A Nanobody Against a DUF2283 Domain-Containing Protein

The target is a bacterial DUF2283 domain-containing protein, and the binder is a nanobody, numbered here sequentially along its chain.

Target sequence: MVYALWDTRTTNLVAAYDTEKEALELVLHGIERNGPRDTDTLVLEVEDEDGELVFTVQGQALAELARKRLRETRIAG

Starting nanobody sequence: QVQLQESGGGLVQAGGSLRLSCAASGSIGNNGKMTWYRQAPGKQREWVATMYTETLIRYASSVEGRFTLSRDNAKNTVYLQMNSLKPEDTAVYYCNLDLFRSDYWGQGTQVTVSS

This is the structural model for those sequences.
């Protein structure tokens, strides 16, 4: 799986990672640094080993996912 | 507007090496997903390699270990280093730049590997 973060305003690939955790940590860092609207122009696209798009989430749904997933990680661990 | 120009193709003996270039013009600050494809006559287009970032690169199993992607950001150019070439690598090689919801293709460059 590849976790790719795109900025829809600039049409740039912001970052890409092998893990969901790395991608969502970047999302949370951006919110912390730039405020709660930082994700308004962000899209997370997840691709399998053949480059096929299998999952996408954006905007506030992406921010909510990042908070939920990393909170779950802290609780589990 | 982004235009892609492939170069570096040619005729090479099996076991030899070539380096393909894909130069982007127009937008200097674009950080898109860069992919090489190849197509031999009468065959379907085949994925070769994708550069997501300089440190996250994926290769097709048929070329892994023999081909290497790299980037020169100052020249806005991505390179495909092809080593240990085989006759089955013979194809037109195309580069593709994916800029979220928009993608751009070069015209292709011919690679011919003789036995």
């Amino acid at each position: 799986m590849v976790y790719a973060l795109w900025d829809t305003r600039t049409t740039n690939l912001v970052a890409a990672y092998d893990t969901e955790k790395e991608a969502l940590e970047l999302v949370l860092h951006g919110i912390e640094r730039n405020g709660p609207r930082d994700t308004d122009t962000l899209v997370l696209e997840v691709e399998d080993e053949d480059g096929e798009l299998v999952f996408t989430v954006q905007g506030q749904a992406l921010a909510e996912l990042a908070r939920k997933r990393l909170r779950e990680t802290r609780i589990a661990g | 507007q982004v235009q892609l120009q492939e170069s570096g193709g040619g005729l090479v003996q099996a076991g030899g090496s070539l380096r393909l270039s894909c130069a982007a013009s127009g937008s200097i600050g674009n950080n898109g997903k860069m992919t090489w494809y190849r197509q031999a006559p009468g065959k379907q287009r085949e994925w070769v390699a994708t550069m997501y970032t300089e440190t996250l690169i994926r290769y097709a199993s048929s070329v892994e270990g023999r081909f290497t992607l790299s980037r020169d950001n100052a020249k806005n150019t991505v390179y495909l280093q092809m080593n240990s070439l085989k006759p089955e690598d013979t194809a037109v090689y195309y580069c593709n730049l994916d800029l979220f919801r928009s993608d751009y293709w070069g015209q292709g460059t011919q690679v011919t590997v003789s036995s």

No molecule described here was made or assayed; the structures and the binding effects alike are computed predictions.

The first step combined three edits, R58G, L99I and F100M. The reading was a probable large loss in affinity, and the starting design remained the current lead. In that design, the binder's Arg58, in CDR2, formed a salt bridge with the target's Asp18. In CDR3, Phe100 packed against the target's Trp6, Thr8, Val43 and Glu45, while Leu99 only grazed Trp6 and Thr11. The triple variant could not be placed on the target with confidence, so its new contacts are unknown. Glycine has no charge to offer Asp18, which may have contributed, but the three edits cannot be separated.

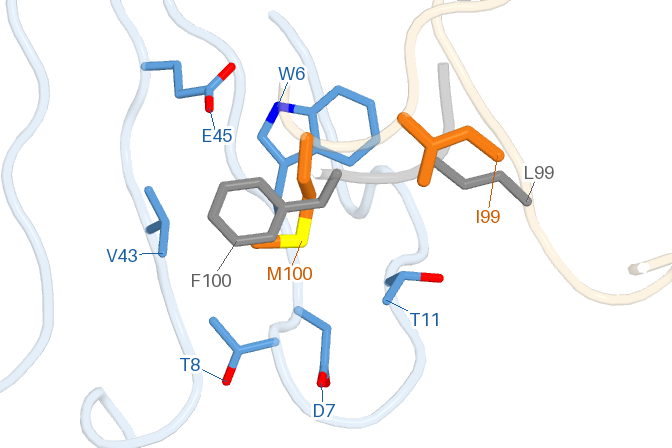
Close-up of F100M and L99I near the target's Trp6, Asp7, Thr8, Thr11, Val43 and Glu45, with the old side chains gray, the new ones orange and the target's residues blue. Each close-up shows one of several predicted models, with close polar atoms joined by dashes; the text goes by what most predictions agree on, which may be fewer bonds.

The second step made four edits: G29Y in CDR1, Y52G and L56P in CDR2, and D98N in CDR3. Set against the current lead, this variant was predicted to bind far more weakly, and it was dropped. Tyr52 had packed on the target's Val2 and Glu47 and hydrogen-bonded to Glu47; Leu56 had packed on Val2, Ala16 and Tyr17. Gly29 and Asp98 had made slighter contacts, with Asn12 and Trp6 respectively. The prediction gave no dependable placement for the variant. Loss of the tyrosine's aromatic ring and hydroxyl is a plausible part of the cause, though the blame cannot be divided.

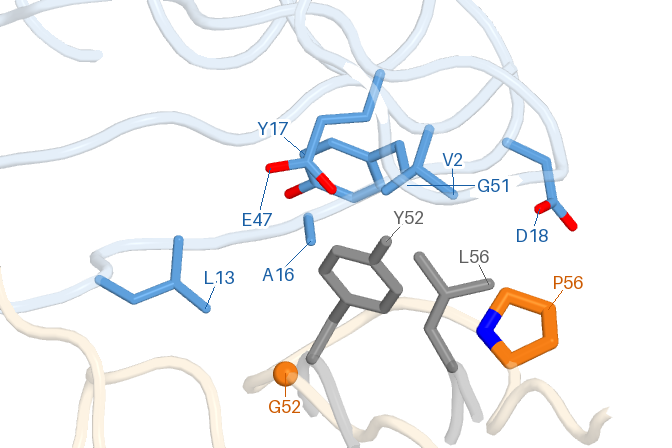
Close-up of Y52G and L56P, with the variant laid onto the earlier design's pose, near the target's Val2, Leu13, Ala16, Tyr17, Asp18, Glu47 and Gly51.

The third step was a single edit in CDR1, G29N. Computationally, the binder carrying it bound favorably compared with the current lead, and it became the new lead. Gly29 had only brushed the target's Asn12, and Asn29 itself made no lasting contact. The gain appeared next door, where the binder's Asn30 now hydrogen-bonded to the target's Thr11. Glycine is unusually flexible, so replacing it may have steadied the loop; the contacts alone do not prove this.

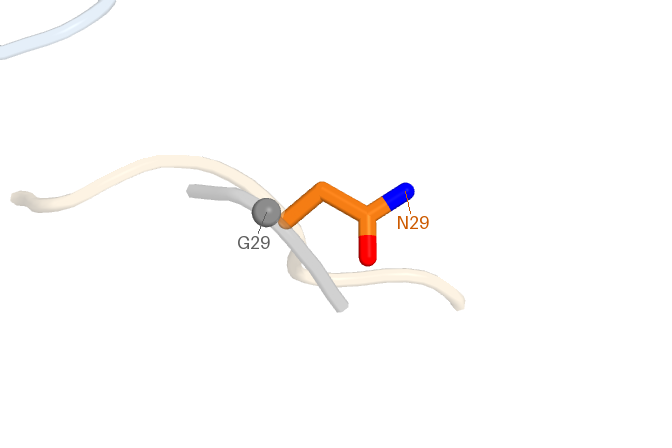
Close-up of G29N, with no target residue close enough to be drawn.

The fourth step brought together N31K, G32A, Y52K and D98F. The note on this combination was a predicted large weakening of affinity for the target, and the G29N design stayed in the lead. Asn31 had been joined to the target through its backbone, with hydrogen bonds to Asn12 and Leu13. Tyr52 had packed on Val2, Ala16 and Glu47 and hydrogen-bonded to Glu47, while Gly32 and Asp98 had touched the target only lightly. No trustworthy arrangement emerged for the variant. Lysine could pair with Glu47 by charge but lacks tyrosine's aromatic surface, which may have mattered at position 52.

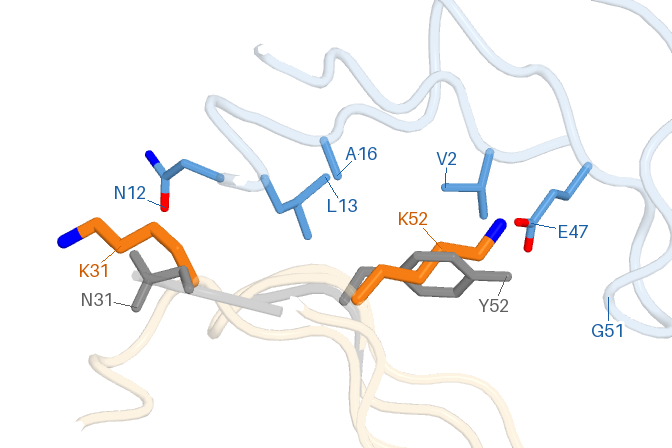
Close-up of N31K and Y52K, with the variant laid onto the earlier design's pose, near the target's Val2, Asn12, Leu13, Ala16, Glu47 and Gly51.

The fifth step joined N30L, N31S, Y52H and L99I. Together they likely made the nanobody a much looser binder than the current lead, and none was kept. Before the edits, the Asn30 side chain hydrogen-bonded to Thr11 and to the backbone of Thr10 on the target. Asn31 held Asn12 and Leu13 through its backbone, Tyr52 engaged Val2, Ala16 and Glu47, and Leu99 made only marginal contact. The variant's position on the target was too uncertain to interpret. Leucine cannot form the side-chain hydrogen bonds that Asn30 made, one possible contributor among four.

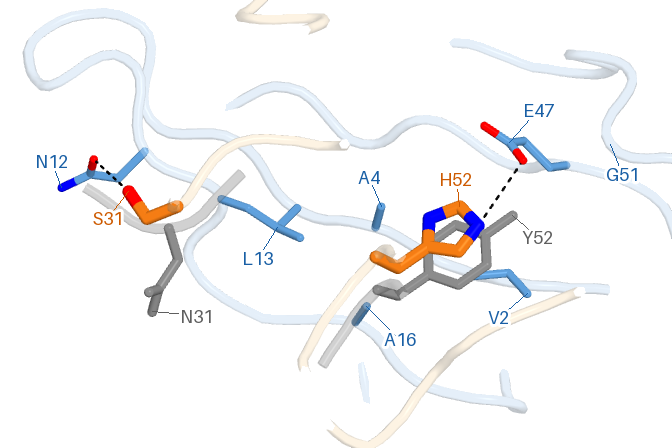
Close-up of Y52H and N31S near the target's Val2, Ala4, Asn12, Leu13, Ala16, Glu47 and Gly51.

The sixth step tested L99F alone, in CDR3. The reading was probably no real difference in affinity, and the current lead was left unchanged. Leu99 had lain at the margin of the target's Trp6 and Thr11, and Phe99 did the same. The larger aromatic side chain apparently found no additional surface to cover.

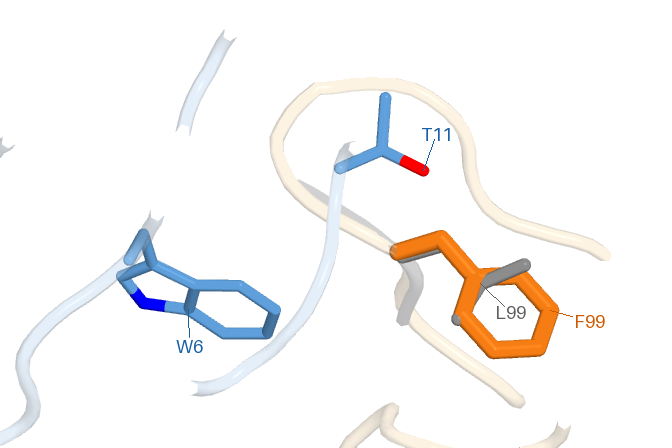
Close-up of L99F beside the target's Trp6 and Thr11.

The seventh step changed four positions: K33A in CDR1, L56H in CDR2, and D98K and F100Y in CDR3. This variant was predicted to bind more tightly than the current lead, and all four edits were carried forward. One contact was given up: Lys33 had packed on the target's Trp6 and paired with Glu47, whereas Ala33 merely skimmed Trp6 and Leu13. Elsewhere, His56 hydrogen-bonded to Asp18 and to the backbone of Ala16, still packing on Ala16 and Tyr17. Lys98 packed on Trp6 and formed a salt bridge with Glu45. Tyr100 kept the packing on Trp6, Thr8 and Val43, added Thr11, and gained a backbone-to-backbone hydrogen bond with Thr11. Replacing an acidic residue with a basic one near Glu45 suits simple charge pairing, but the gain belongs to the set.

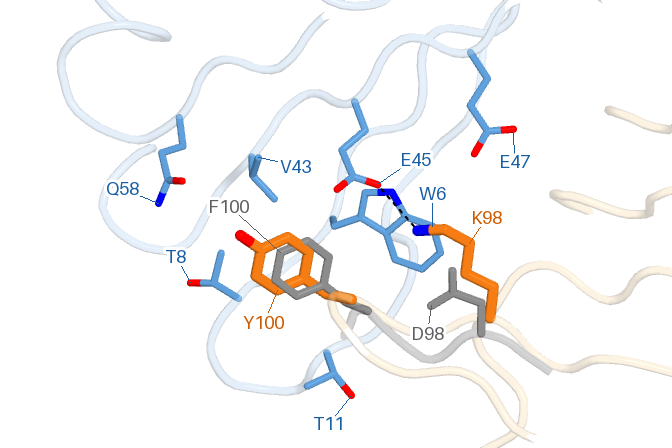
Close-up of F100Y and D98K near the target's Trp6, Thr8, Thr11, Val43, Glu45, Glu47 and Gln58.

The eighth step was T53S alone, in CDR2. Computationally, the binder carrying it bound comparably to the current lead, so the lead kept Thr53. That threonine had only grazed the target's Leu13 and Ala16, and Ser53 made no lasting contact. Serine is slightly smaller, and so little had rested on this side chain that its retreat apparently cost nothing.

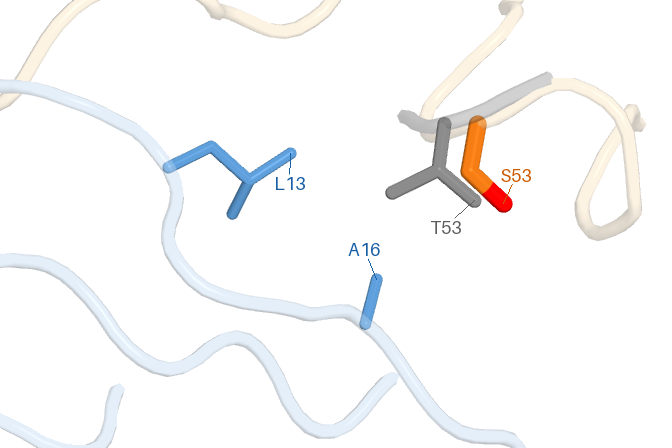
Close-up of T53S near the target's Leu13 and Ala16.

The ninth step combined Y52H, R58K, K98H and Y100L. The note here was a predicted weakening of affinity for the target, and the current lead stood. Many contacts survived: His52 still packed on Val2 and Ala16 and hydrogen-bonded to Glu47, and Leu100 retained all of Tyr100's listed contacts. Lys58 even formed a salt bridge with Asp18, which Arg58 had only approached in this lead. At position 98, however, a hydrogen bond to Glu45 replaced the salt bridge, and the binder's His56 lost its bond to the backbone of Ala16 while gaining packing on Val2. Histidine is usually a weaker positive partner than lysine, which may explain part of the loss.

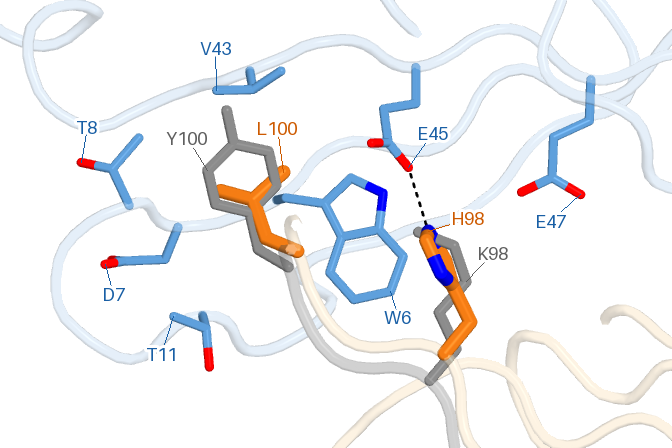
Close-up of Y100L and K98H near the target's Trp6, Asp7, Thr8, Thr11, Val43, Glu45 and Glu47.

The tenth step made the edits N29D, Y52I, R58Q and Y100N. They likely made the nanobody a much looser binder than the current lead, which was retained. Tyr52 had packed on Val2 and Ala16 and hydrogen-bonded to Glu47; Tyr100 had packed on Trp6, Thr8, Thr11 and Val43 and bonded to Thr11 through its backbone. Asn29 and Arg58 had been peripheral. The variant yielded no reliable bound position. Two aromatic side chains disappeared at once, a likely but unisolated contributor.

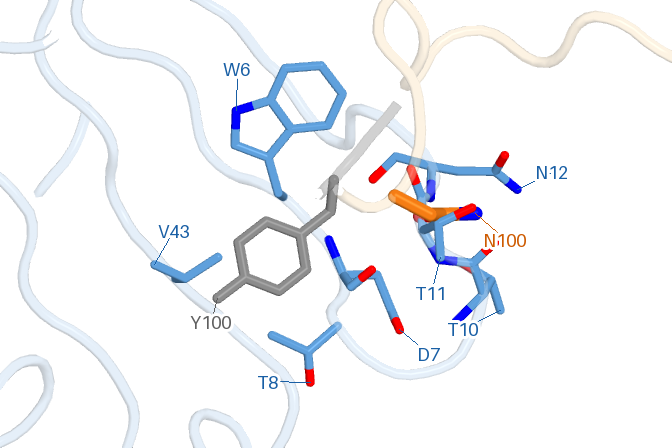
Close-up of Y100N, with the variant laid onto the earlier design's pose, near the target's Trp6, Asp7, Thr8, Thr10, Thr11, Asn12 and Val43.

The eleventh step comprised Y52Q, T53S and Y100R. The reading was a probable large loss in affinity, and the current lead did not change. T53S had made no predicted difference alone, so suspicion falls on the two tyrosine replacements, singly or together. Glutamine and arginine both lack an aromatic ring to set against Val2 and Ala16 at position 52, or Trp6 and Val43 at position 100. The bound arrangement itself could not be predicted with confidence.

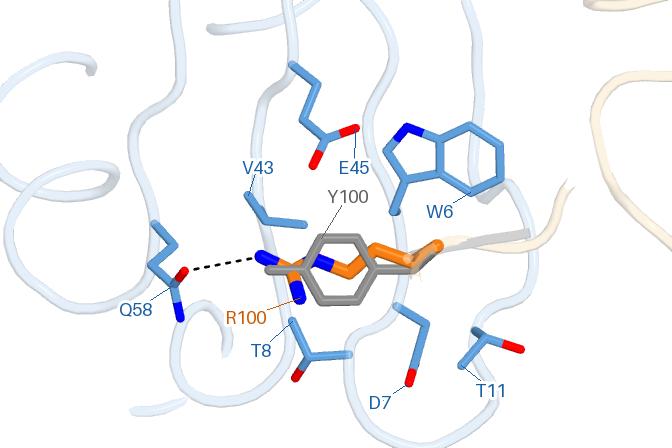
Close-up of Y100R near the target's Trp6, Asp7, Thr8, Thr11, Val43, Glu45 and Gln58.

The twelfth step joined Y52V and R58Y with Y100R. Against the current lead, the variant was predicted to bind far more weakly, and it was set aside. Valine could still offer a greasy surface to Val2 and Ala16 but could not hydrogen-bond to Glu47 through its side chain. Arg58, which had only skirted Val2 and Asp18, lost its charge, and Tyr100 was again replaced by arginine. With no dependable placement of the variant, these losses remain possible causes rather than a ranking of blame.

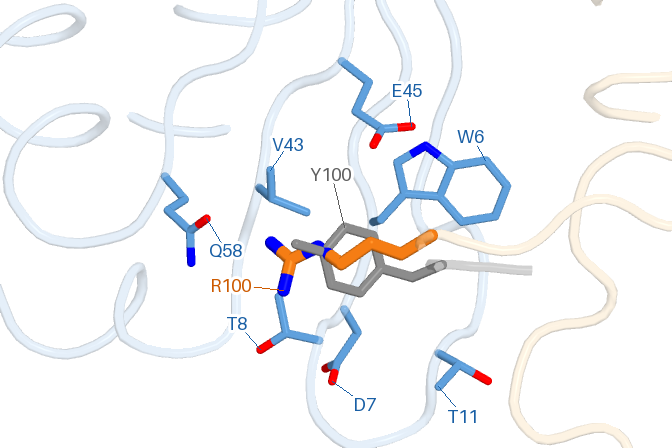
Close-up of Y100R, with the variant laid onto the earlier design's pose, near the target's Trp6, Asp7, Thr8, Thr11, Val43, Glu45 and Gln58.

The thirteenth step was R58F alone. Computationally, the binder carrying it bound very unfavorably compared with the current lead, so Arg58 was kept. Arg58 had made only slight contact with Val2 and Asp18, whereas Phe58 packed on Val2. More packing thus came with a much poorer prediction. Loss of positive charge beside the acidic Asp18 is a reasonable inference, although the modest contacts seen beforehand do not fully account for so large an effect.

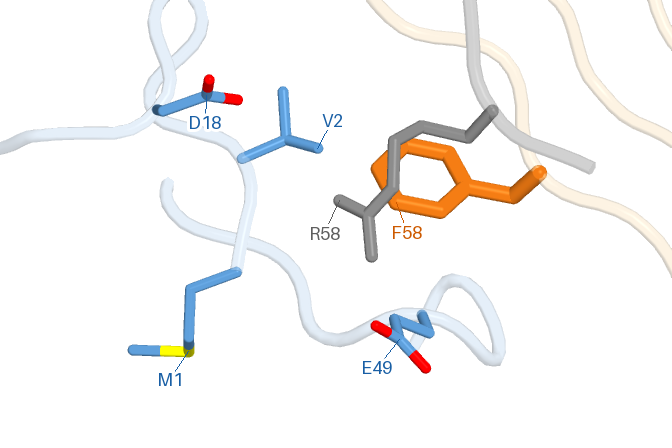
Close-up of R58F near the target's Met1, Val2, Asp18 and Glu49.

The fourteenth step combined N30D and A33K in CDR1 with R101P and D103E in CDR3. The note was a predicted improvement in affinity for the target, and the four edits entered the current lead. Lys33 again packed on Trp6 and formed a salt bridge with Glu47, a natural match of opposite charges. Positions 30, 101 and 103 had no lasting target contact before or after. The binder's framework Trp47 gained packing on Asp50 and Gly51, while Tyr100 lost its packing on Thr11. The restored salt bridge may have helped, but the other edits were not tested apart from it.

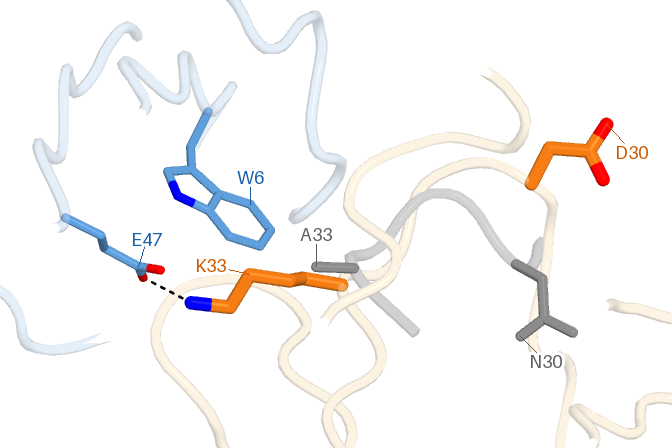
Close-up of A33K and N30D near the target's Trp6 and Glu47.

The fifteenth step brought in G32P, T53S and L99Q. These edits likely made the nanobody a tighter binder than the current lead, and all three were carried forward. None gained a contact of its own: Pro32 and Ser53 had no lasting one, and Gln99 stayed at the edge of Trp6 and Thr11. Instead, the binder's Asn29 side chain now hydrogen-bonded to Thr11, to the backbone of Thr11 and to Asn12. Proline is more rigid than glycine and may have helped settle CDR1, but that remains an inference.

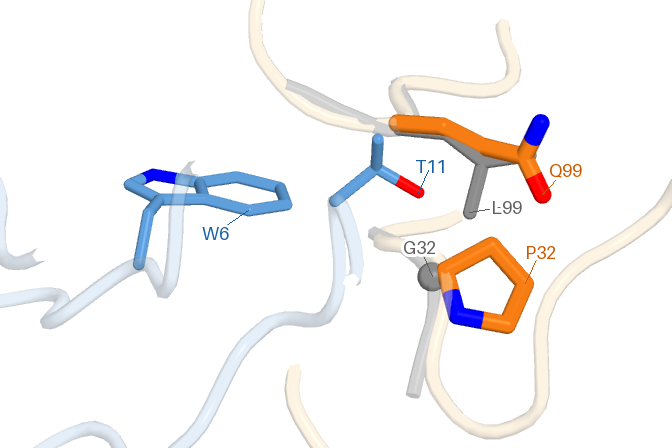
Close-up of L99Q and G32P near the target's Trp6 and Thr11.

The sixteenth step was Y100K alone. The reading was a probable large loss in affinity, and Tyr100 stayed in the current lead. Lys100 kept packing on Trp6, Val43 and Glu45 and added a salt bridge with Glu45. It lost the packing on Thr8 and the backbone-to-backbone hydrogen bond with Thr11, and the binder's Asn31 no longer packed on Asn12. The new charge pair evidently did not compensate in the prediction, perhaps because lysine lacks the aromatic face that tyrosine presents to Trp6.

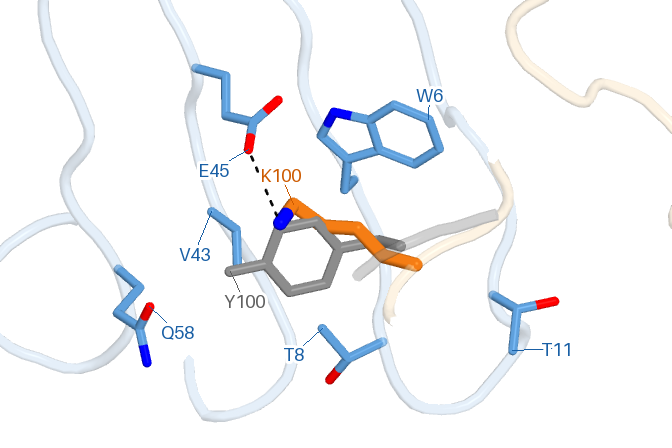
Close-up of Y100K near the target's Trp6, Thr8, Thr11, Val43, Glu45 and Gln58.

The seventeenth step made the edits N29F, D30N, S53N and H56F. Compared with the current lead, this variant was predicted to bind more weakly, and the lead was retained. Phe29 only skimmed Thr10, Thr11 and Asn12, without Asn29's hydrogen bonds. Phe56 packed on Val2, Ala16, Tyr17 and Asp18 but lost His56's hydrogen bonds to Asp18 and to the backbone of Ala16. Asn30 kept the backbone hydrogen bond to Asn12 that Asp30 had made, and position 53 stayed out of contact. The likeliest reading is that nonpolar rings could not replace the lost polar contacts.

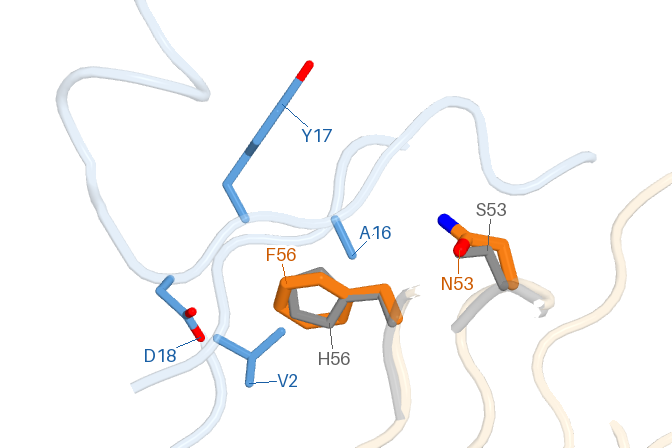
Close-up of H56F and S53N near the target's Val2, Ala16, Tyr17 and Asp18.

The best design overall was therefore the one reached at the fifteenth step, predicted to bind far more tightly than the starting nanobody. It differs from the start by G29N, N30D, G32P, T53S, L56H, D98K, L99Q, F100Y, R101P and D103E; position 33 is lysine again.

Final nanobody sequence: QVQLQESGGGLVQAGGSLRLSCAASGSINDNPKMTWYRQAPGKQREWVATMYSETHIRYASSVEGRFTLSRDNAKNTVYLQMNSLKPEDTAVYYCNLKQYPSEYWGQGTQVTVSS

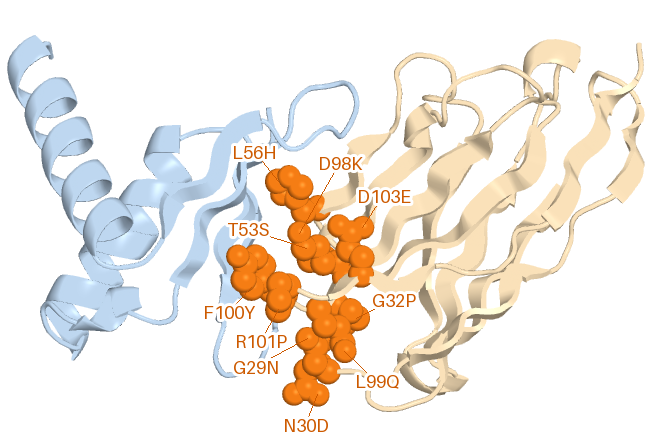
The whole final complex, with the target pale blue, the binder pale orange and the side chains that differ from the start shown as orange spheres.

What the predictions favor is a binder that meets this target's acidic residues with positive charge and its nonpolar patches with aromatic rings. At position 100, tyrosine is preferred, packing on Trp6, Thr8, Val43 and Glu45; lysine alone was much worse, and leucine, asparagine and arginine appeared only in losing combinations. Tyrosine also suits position 52, beside Val2, Leu13, Ala16 and Glu47, though every replacement there was tested in company.

For charge, Lys98 pairs with Glu45, Lys33 with Glu47 and Arg58 with Asp18. Phenylalanine at 58 is the clearest change to avoid. Lysine at 98 is favored less certainly, and Ala33 was tolerated within an improving set, so Lys33 looks helpful rather than indispensable.

In CDR1, asparagine at 29 is favored over glycine and can hydrogen-bond to Thr11 and Asn12, while residues 30 and 31 hold Asn12 and Leu13 through their backbones. At 56, histidine's hydrogen bonds to Asp18 and the Ala16 backbone seem worth keeping, although its rivals were never tested alone. Positions 53 and 99 are more permissive: T53S and L99F each changed little. Above all, extra packing or one new salt bridge should not be assumed to repay a lost contact: R58F and Y100K, each tested alone, were both predicted to be costly.